The binder in this lesson is an antibody Fv, a heavy and a light variable domain, and it covers a mostly helical face of a small protein. The target is acyl carrier protein from Burkholderiales, a member of the family that carries growing acyl chains during fatty acid synthesis. The covered surface combines one long helix with oily side chains, the loop leading into it, and a short helix nearby.

Target, acyl carrier protein: MDNHDKLRHAFTEVMKLDAARVTDALAYGEAPEWDSLAHMALVAELENAFGLMLDTEDIIAMSSVAEIRRILGRLGVQF

Starting design, heavy chain then light chain: VH: QVQLQQPGADLVRPGVSVKLSCKASGYTFTLSAINWVKQRPGQGLEWIGMILTNNGSARLSQKFKDKATLTVDKSSSTAYMQLSSPTSEDSAVYYCARLERGPYKKIYWGQGTLVTVSA VL: DIVLTQSPASLTVSLGQRATISCRASKSVRIKSANALEWYQQKPGQPPKLLIYRASNLDSGIPARFSGSGSRTDFTLTINPVEADDVATYYCQQDLIYLKTFGGGTKLEIK

Folding the sequences together gives this model.
Amino acid sequence: MDNHDKLRHAFTEVMKLDAARVTDALAYGEAPEWDSLAHMALVAELENAFGLMLDTEDIIAMSSVAEIRRILGRLGVQF
Amino acid sequence: QVQLQQPGADLVRPGVSVKLSCKASGYTFTLSAINWVKQRPGQGLEWIGMILTNNGSARLSQKFKDKATLTVDKSSSTAYMQLSSPTSEDSAVYYCARLERGPYKKIYWGQGTLVTVSA
Amino acid sequence: DIVLTQSPASLTVSLGQRATISCRASKSVRIKSANALEWYQQKPGQPPKLLIYRASNLDSGIPARFSGSGSRTDFTLTINPVEADDVATYYCQQDLIYLKTFGGGTKLEIK
Repeated sequence: MDNHDKLRHAFTEVMKLDAARVTDALAYGEAPEWDSLAHMALVAELENAFGLMLDTEDIIAMSSVAEIRRILGRLGVQF
Repeated sequence: QVQLQQPGADLVRPGVSVKLSCKASGYTFTLSAINWVKQRPGQGLEWIGMILTNNGSARLSQKFKDKATLTVDKSSSTAYMQLSSPTSEDSAVYYCARLERGPYKKIYWGQGTLVTVSA
Repeated sequence: DIVLTQSPASLTVSLGQRATISCRASKSVRIKSANALEWYQQKPGQPPKLLIYRASNLDSGIPARFSGSGSRTDFTLTINPVEADDVATYYCQQDLIYLKTFGGGTKLEIK
């Protein structure tokens, strides 16, 4: 899978969302599927998919798909 | 419904690590996490950390990063918290609580284990 | 970490009166439209019992005389009218994202 597909797959796997709903606007607190438990599971899935260890500040900042792309990009993931 | 079983008490010698158990009765396909909470006698609640039941991914509060280790055994539906190098400051009731994913907050509490670290 | 400050530390009211408990967060616990703030009741020898989630939503089976309000950093639990069964300690908890913290608690007594 390319990196866009890996990111989308993490969301659909954790949150059981249709892939079309995984847009940059999708955000914590806007989608009922994205609660604190789902967020922790999402972080674990992203760490596994991209071979990363995310720190607390970055985990807290991952409040939308757009923010996740920005943070992963800073950590070397190419989109 | 999910019920959590914790031993009622555990007497511990200083410096001898202890492993507390939290056994869930019932099985669910939903995403869940086991939270651990400390309460010293007459004191408030402190969150220790949480662990995902599906894959064992854990996060601990900064205060407990060097004190506690969280694990799960999926085959027995049991979560564990190990306290390293116990001191009298670790004497407390330790609760486990299972948080399940859903549109409403679904949380199930164990009855707690009273840990007494002898002087 | 987000620090939650509860006030008062203890509160004595008469049966039938209103009890008001405050919880103030050192940082906003709101992301978008969600306030990640819960209220718990705890009686001696028992685990905590969830009353209110997301600042204002009553958990299943909790009497309507309990209510929660507030946003971002300032939150209130109201018990009106207070009944004998309400003698307990009340805690606020934030669960913004995954790092959770509790307030120091408020003991409610009836005179």

Residues are numbered sequentially along each chain as shown, not by an antibody scheme. The prefixes H: and L: mark the binder's heavy and light chains; a residue without a prefix belongs to the target.

In the starting model, the heavy chain sits over the long helix. H:Leu31 and H:Leu99 rest against Leu37, H:Met50 and H:Leu52 cover Met40, and H:Arg59 forms a salt bridge with Glu47. H:Arg101 reaches Met15 and Glu33. The light chain takes the loop and the short helix: L:Ile31 and L:Ile97 lie against Tyr28, L:Lys32 sits by Ala27 and Glu30, and L:Tyr98 meets Thr56 and Ile59.

Every structure and every binding outcome here is a computed estimate; nothing has been measured. Each step alters the working design, which is replaced only when a change is predicted to improve it.

## Step 1: H:L99F

Try H:L99F, and binding to the target drops sharply, per the model. The working design keeps leucine. H:Leu99, in CDR-H3, packs against Leu37 on the long helix. The phenylalanine that replaces it cannot be placed reliably. Both side chains are hydrophobic, so the likely problem is size and shape: a bulky flat ring may not fit where the branched leucine does.

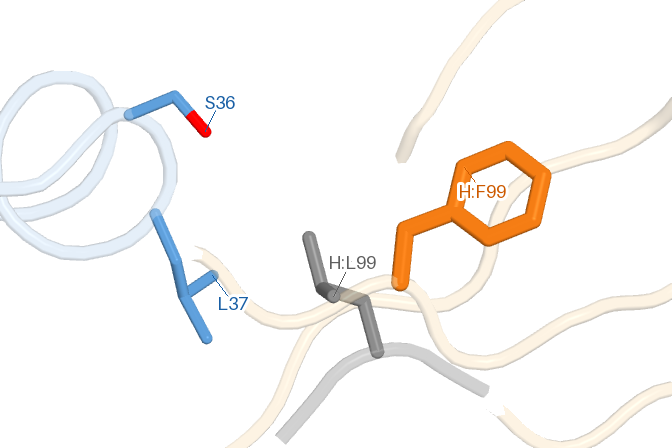
H:L99F laid onto the earlier design's pose, with the old side chain in gray, the new one in orange, and the target's Ser36 and Leu37 in blue. Only one of the repeated predictions is pictured each time, with dashes for its possible hydrogen bonds; the text goes by what most predictions agree on, which may be fewer bonds.

## Step 2: H:S32P + L:S33N

Following H:S32P + L:S33N, the complex with the target is predicted to be less stable, and the working design stays as it is. H:Ser32, in CDR-H1, only grazes Leu37, while L:Ser33, in CDR-L1, lightly touches Gly29 and Glu30. Neither replacement settles into a dependable position. Proline also stiffens a backbone, which may not suit this loop, but the two changes come together and the loss cannot be assigned to either.

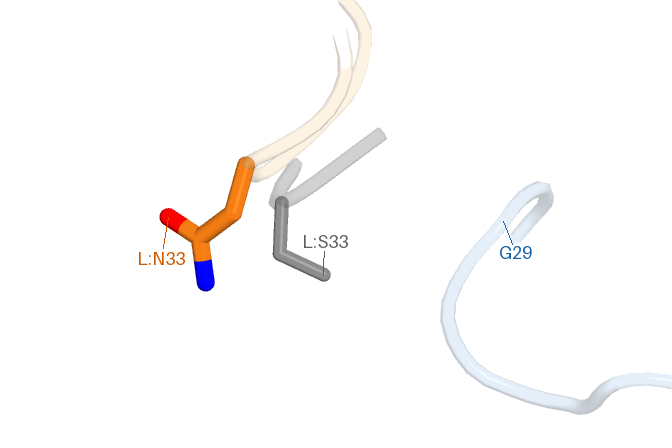
The L:S33N change, shown beside the target's Gly29.

## Step 3: L:A36F

With L:A36F, the interaction is essentially undisturbed, according to the prediction, so the change is not carried forward. L:Ala36, in CDR-L1, has no steady contact with the target. Phenylalanine does reach it, lying against Tyr28 and Gly29. An aromatic ring beside a tyrosine is reasonable chemistry, yet here the added contact brings no predicted gain. A new contact is not automatically a better interface.

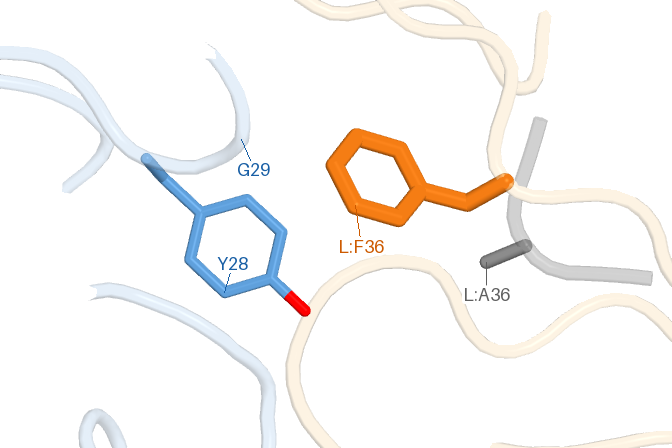
The L:A36F change, shown with the target's Tyr28 and Gly29.

## Step 4: H:S32Y

H:S32Y, compared with the working design, is predicted to reduce affinity for the target, and serine stays. This is the CDR-H1 position that only brushes Leu37. Tyrosine is far larger and could in principle cover more of that leucine, but the model gives it no trustworthy placement. The space here may be too tight for a big ring.

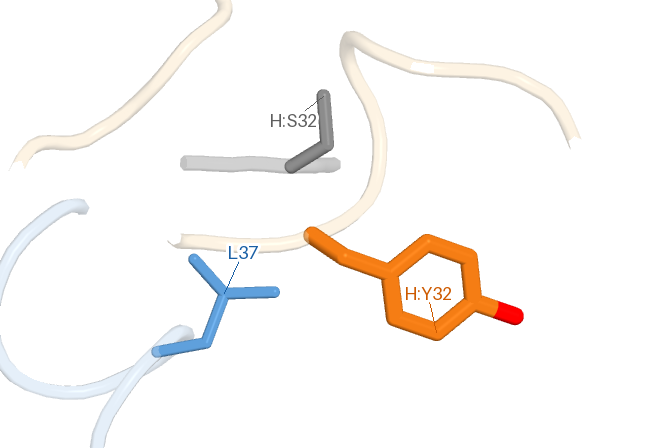
The H:S32Y change, shown with the target's Leu37.

## Step 5: H:R101H

H:R101H, within the binding region of the binder, is predicted to favor binding to the target, and it joins the working design. H:Arg101, in CDR-H3, uses its side chain to hydrogen-bond to the backbone of Met15 and Glu33, and packs against both. Histidine keeps the bond to the backbone of Glu33 and the packing there, gives up Met15, and now lies against Leu37 and Ala38. Elsewhere, the backbone of L:Ile97 gains a hydrogen bond to Ser36. A plausible reading is that the smaller ring of histidine suits the mixed surface here, part polar and part oily, better than arginine's long charged chain.

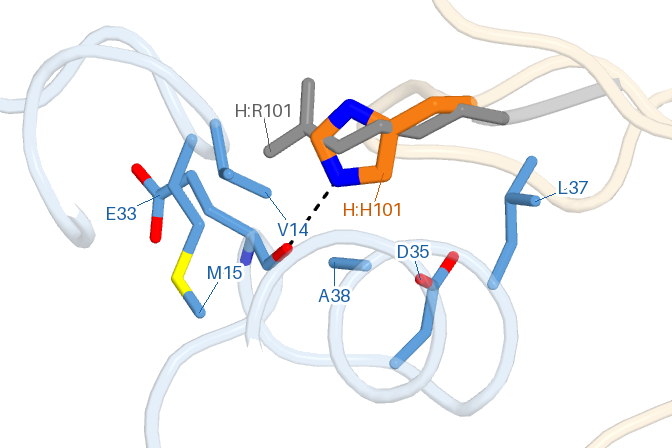
The H:R101H change, shown with the target's Val14, Met15, Glu33, Asp35, Leu37 and Ala38.

## Step 6: H:M50Y

Binding to the target after H:M50Y is much reduced, tentatively, since this is a prediction. The working design keeps methionine. H:Met50, in CDR-H2, packs against Met40, one flexible, oily side chain against another. The tyrosine has no position the model can commit to. Its rigid ring and polar hydroxyl probably match this spot less well.

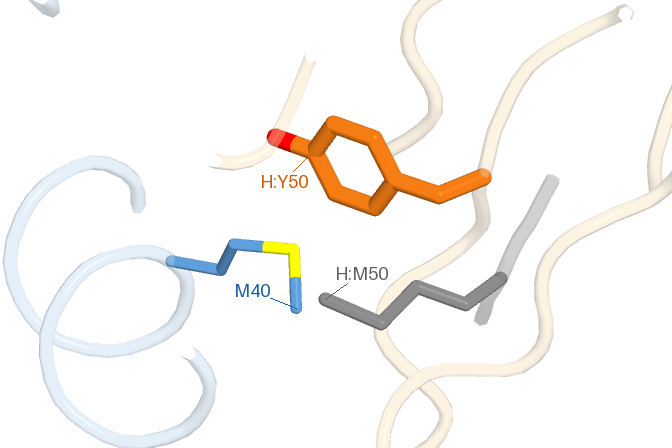
The H:M50Y change, shown with the target's Met40.

## Step 7: H:L31N

Try H:L31N, and binding to the target falls steeply, per the model, so leucine remains. H:Leu31, in CDR-H1, packs against Leu37 and Ala41, two hydrophobic residues on the long helix. Asparagine is similar in size but polar, and its placement is uncertain. The likely lesson is about polarity: an amide offers little to a greasy patch.

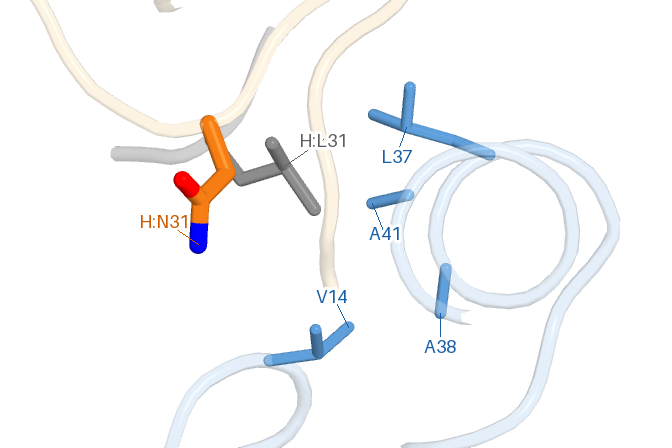
The H:L31N change, shown with the target's Val14, Leu37, Ala38 and Ala41.

## Step 8: L:Y98F

Following L:Y98F, the complex with the target is predicted to be about equally stable, and the working design keeps tyrosine. The change removes a single hydroxyl from a CDR-L3 side chain. In the current model both versions pack against Met40 and Ile59, and the tyrosine's hydroxyl makes no listed bond to the target. With the ring doing the same job either way, a flat result makes sense.

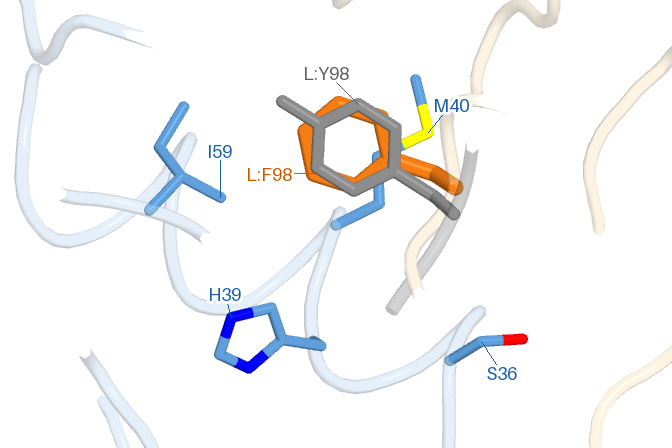
The L:Y98F change, shown with the target's Ser36, His39, Met40 and Ile59.

## Step 9: L:I31S + L:A36F

With L:I31S + L:A36F, the interaction is reinforced, according to the prediction, and both changes enter the working design. In CDR-L1, L:Ile31 packs against Tyr28 and Ser63. Serine gives up Ser63 but stays against Tyr28, and its side chain hydrogen-bonds to the backbone there. L:Phe36 lies against Tyr28 and Gly29, as it does in step 3.

Other contacts shift too. H:Ala33 and H:Leu52 gain packing on Leu37 and L:Leu96 on Tyr28, while H:His101 loses Leu37 and L:Ile97 loses its backbone bond to Ser36. L:A36F alone is predicted to be neutral in an earlier working design, which hints that the serine, or the pairing, matters. L:I31S is never tried alone, so this stays open.

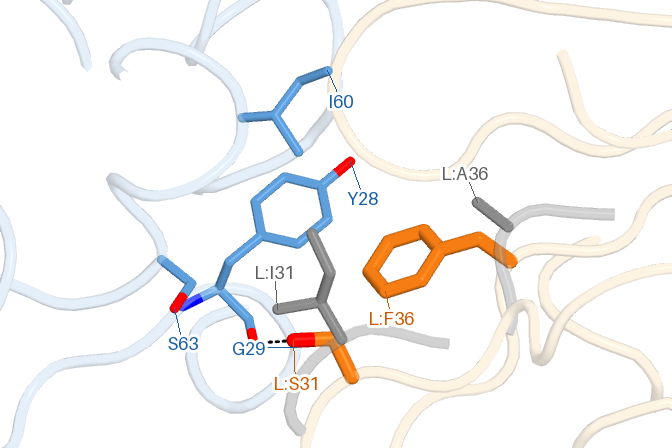
The L:I31S and L:A36F changes, shown with the target's Tyr28, Gly29, Ile60 and Ser63.

## Step 10: L:S31Y + L:F36W

L:S31Y + L:F36W, compared with the working design, is predicted to reduce affinity for the target by a wide margin, so neither is kept. The serine's hydrogen bond to the backbone of Tyr28 and the phenylalanine's packing on Tyr28 and Gly29 are the contacts at stake. Neither larger replacement finds a reliable position. Crowding is the natural suspicion, though the pair does not show which residue is to blame.

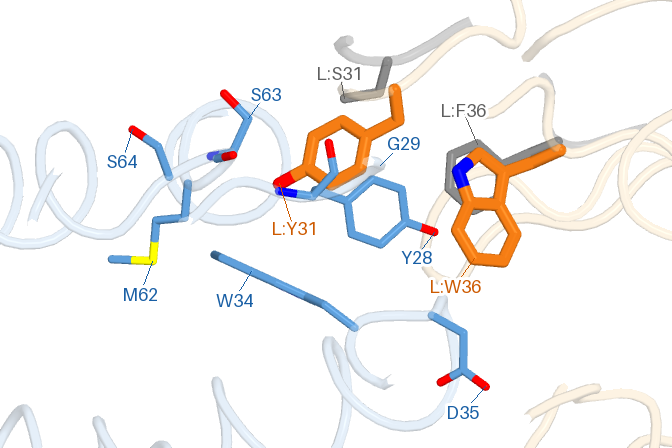
L:S31Y and L:F36W laid onto the earlier design's pose, with the target's Tyr28, Gly29, Trp34, Asp35, Met62, Ser63 and Ser64.

## Step 11: L:I97F

L:I97F, within the binding region of the binder, is predicted to favor binding to the target, and it is carried forward. In CDR-L3, L:Ile97 packs against Tyr28, His39 and Ile60, and its backbone hydrogen-bonds to Tyr28. Phenylalanine keeps all of this and adds Ser63. L:Ser33 also gains a side-chain hydrogen bond to the backbone of Gly29, while H:Ala33 and H:Leu52 lose their packing on Leu37. The broader aromatic surface probably fills the space between the loop and the short helix better.

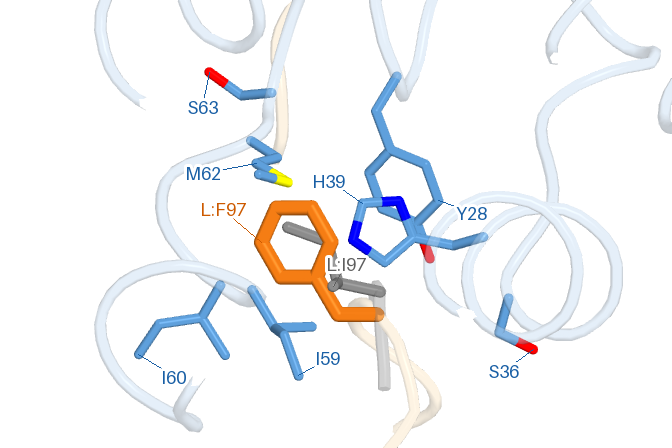
The L:I97F change, shown with the target's Tyr28, Ser36, His39, Ile59, Ile60, Met62 and Ser63.

## Step 12: H:L52F + L:A34L

Binding to the target after H:L52F + L:A34L is reduced, tentatively, by the model's estimate, and the working design is unchanged. On paper the contacts grow. H:Phe52, in CDR-H2, keeps Met40 and Ala41 and adds Leu37. L:Leu34, in CDR-L1, still packs on Gly29 and gains a backbone-to-backbone hydrogen bond with it. The side chain of L:Arg54 also bonds to the backbone of Pro32. The contacts do not explain the loss, and the pair does not reveal its source.

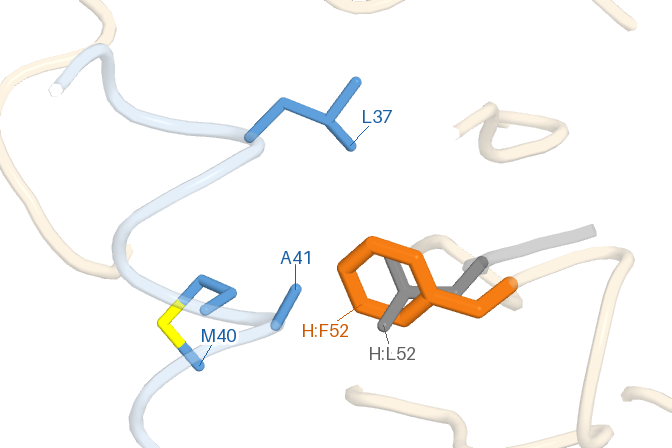
The H:L52F change, shown with the target's Leu37, Met40 and Ala41.

## Step 13: H:S32I

Try H:S32I, and binding to the target drops, per the model, so serine stays once more. Isoleucine touches Leu37 as lightly as serine does, so the extra oily bulk earns nothing locally. The differences lie around it: H:Leu99 no longer packs on Leu37, H:His101 loses its bond to the backbone of Glu33, and L:Ser33 loses its bond to the backbone of Gly29. H:Glu100 now packs on Leu37 and H:Lys105 forms a salt bridge with Asp35, but these gains apparently do not compensate.

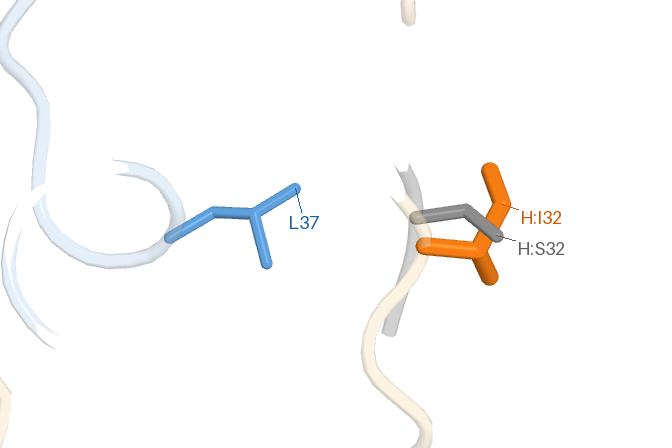
The H:S32I change, shown with the target's Leu37.

## Step 14: H:H101K + L:F97M

Following H:H101K + L:F97M, the complex with the target is predicted to be about equally stable, and the working design keeps histidine and phenylalanine. H:Lys101 still hydrogen-bonds to the backbone of Glu33 and packs there, trading Leu37 for Asp35 and Ala38. L:Met97 keeps every contact of the phenylalanine, including the backbone bond to Tyr28. L:Ser33 loses its bond to Gly29. The replacements seem to be workable substitutes, although opposing effects could also cancel.

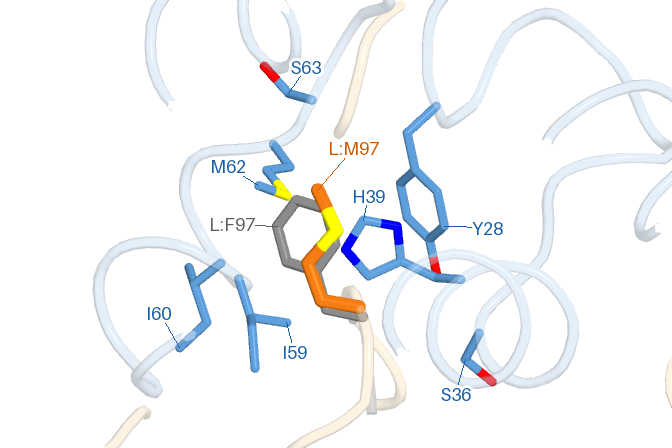
The L:F97M change, shown with the target's Tyr28, Ser36, His39, Ile59, Ile60, Met62 and Ser63.

## Step 15: L:A34T + L:N57T

With L:A34T + L:N57T, the interaction is reinforced, according to the prediction, and both changes join the working design. L:Ala34 merely packs against Gly29. Threonine keeps that packing and adds two hydrogen bonds to the glycine's backbone, one from its side chain and one from its own backbone. L:Arg54 gains a bond to the backbone of Pro32. Position L:57, in CDR-L2, has no steady contact with the target before or after. The threonine at L:34 is therefore the likelier contributor, but the two are not separated.

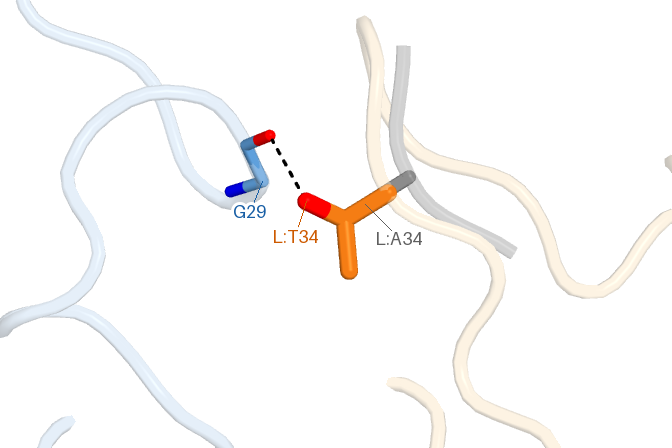
The L:A34T change, shown with the target's Gly29.

## Step 16: H:N55T

H:N55T, compared with the working design, is predicted to leave affinity for the target about the same, and asparagine is kept. H:Asn55, in CDR-H2, only skims Ala44, and threonine makes no steady contact at all. Little is lost because little was there, which probably places this position at the interface's edge.

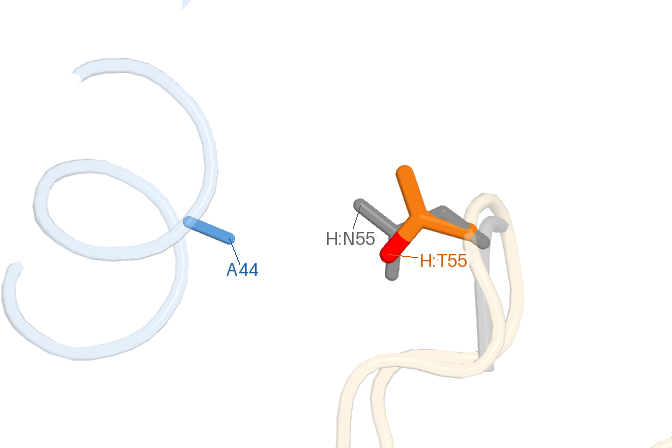
The H:N55T change, shown with the target's Ala44.

## Step 17: L:Y98F

L:Y98F, within the binding region of the binder, is predicted to have a nearly neutral influence on binding to the target, and tyrosine stays. This repeats step 8 in a changed working design. Here the tyrosine does hydrogen-bond to Thr56, and phenylalanine gives that up while still packing on Ile59. L:Phe97 also loses Ser63. The ring's packing seems to count for more than the hydroxyl.

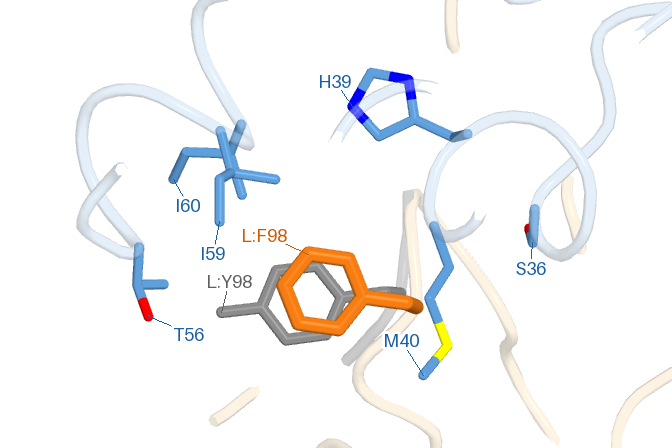
The L:Y98F change, shown with the target's Ser36, His39, Met40, Thr56, Ile59 and Ile60.

## Where the design ends

The best design overall is the one standing after step 15. It carries H:R101H, L:I31S, L:A34T, L:A36F, L:N57T and L:I97F, and is predicted to bind far better than the start, through an interface modelled with confidence.

Final design, heavy chain then light chain: VH: QVQLQQPGADLVRPGVSVKLSCKASGYTFTLSAINWVKQRPGQGLEWIGMILTNNGSARLSQKFKDKATLTVDKSSSTAYMQLSSPTSEDSAVYYCARLEHGPYKKIYWGQGTLVTVSA VL: DIVLTQSPASLTVSLGQRATISCRASKSVRSKSTNFLEWYQQKPGQPPKLLIYRASTLDSGIPARFSGSGSRTDFTLTINPVEADDVATYYCQQDLFYLKTFGGGTKLEIK

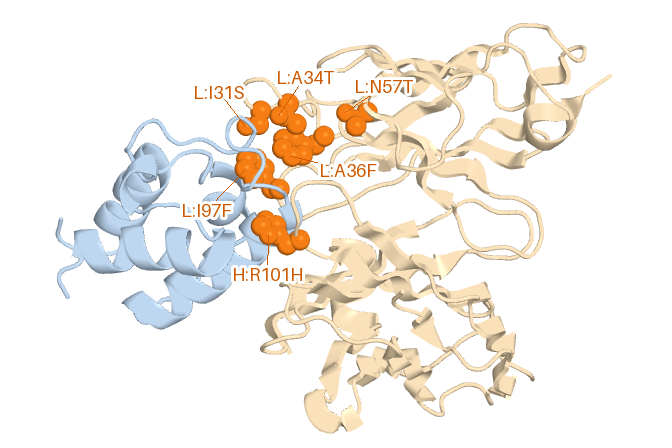
The whole final complex, with the target in pale blue, the binder in pale orange, and the side chains that differ from the start as orange spheres.

## What this target wants from a binder

Over the long helix, the predictions favor snug, flexible hydrophobic side chains. Leucine at H:31 and H:99 and methionine at H:50 cover Leu37, Met40 and Ala41, and the one replacement tried at each is costly. Leucine at H:52 belongs to the same patch, though its only test is tied to another change. H:Ser32 is best left small: tyrosine and isoleucine are each predicted to weaken binding, as is proline alongside a second change.

At the loop, the target offers backbone to bond with and Tyr28 to pack on. Small hydroxyl side chains at L:31, L:33 and L:34 suit the backbone of Tyr28 and Gly29, with the credit for L:31 and L:34 shared with their partner changes. Phenylalanine at L:36 appears useful in company but neutral alone. At L:97, a broad hydrophobic side chain fits between Tyr28, His39 and Ile60; phenylalanine is favored over isoleucine, and methionine may serve. At L:98, an aromatic ring against Ile59 is enough, with or without its hydroxyl.

At H:101, histidine is favored over arginine for reaching the backbone of Glu33, and lysine may be tolerable. The salt bridge from H:Arg59 to Glu47 persists but is never tested.

What to avoid, on these predictions, is a polar side chain facing Leu37 and Ala41, large rings forced into tight positions, and the assumption that more contacts always mean stronger binding.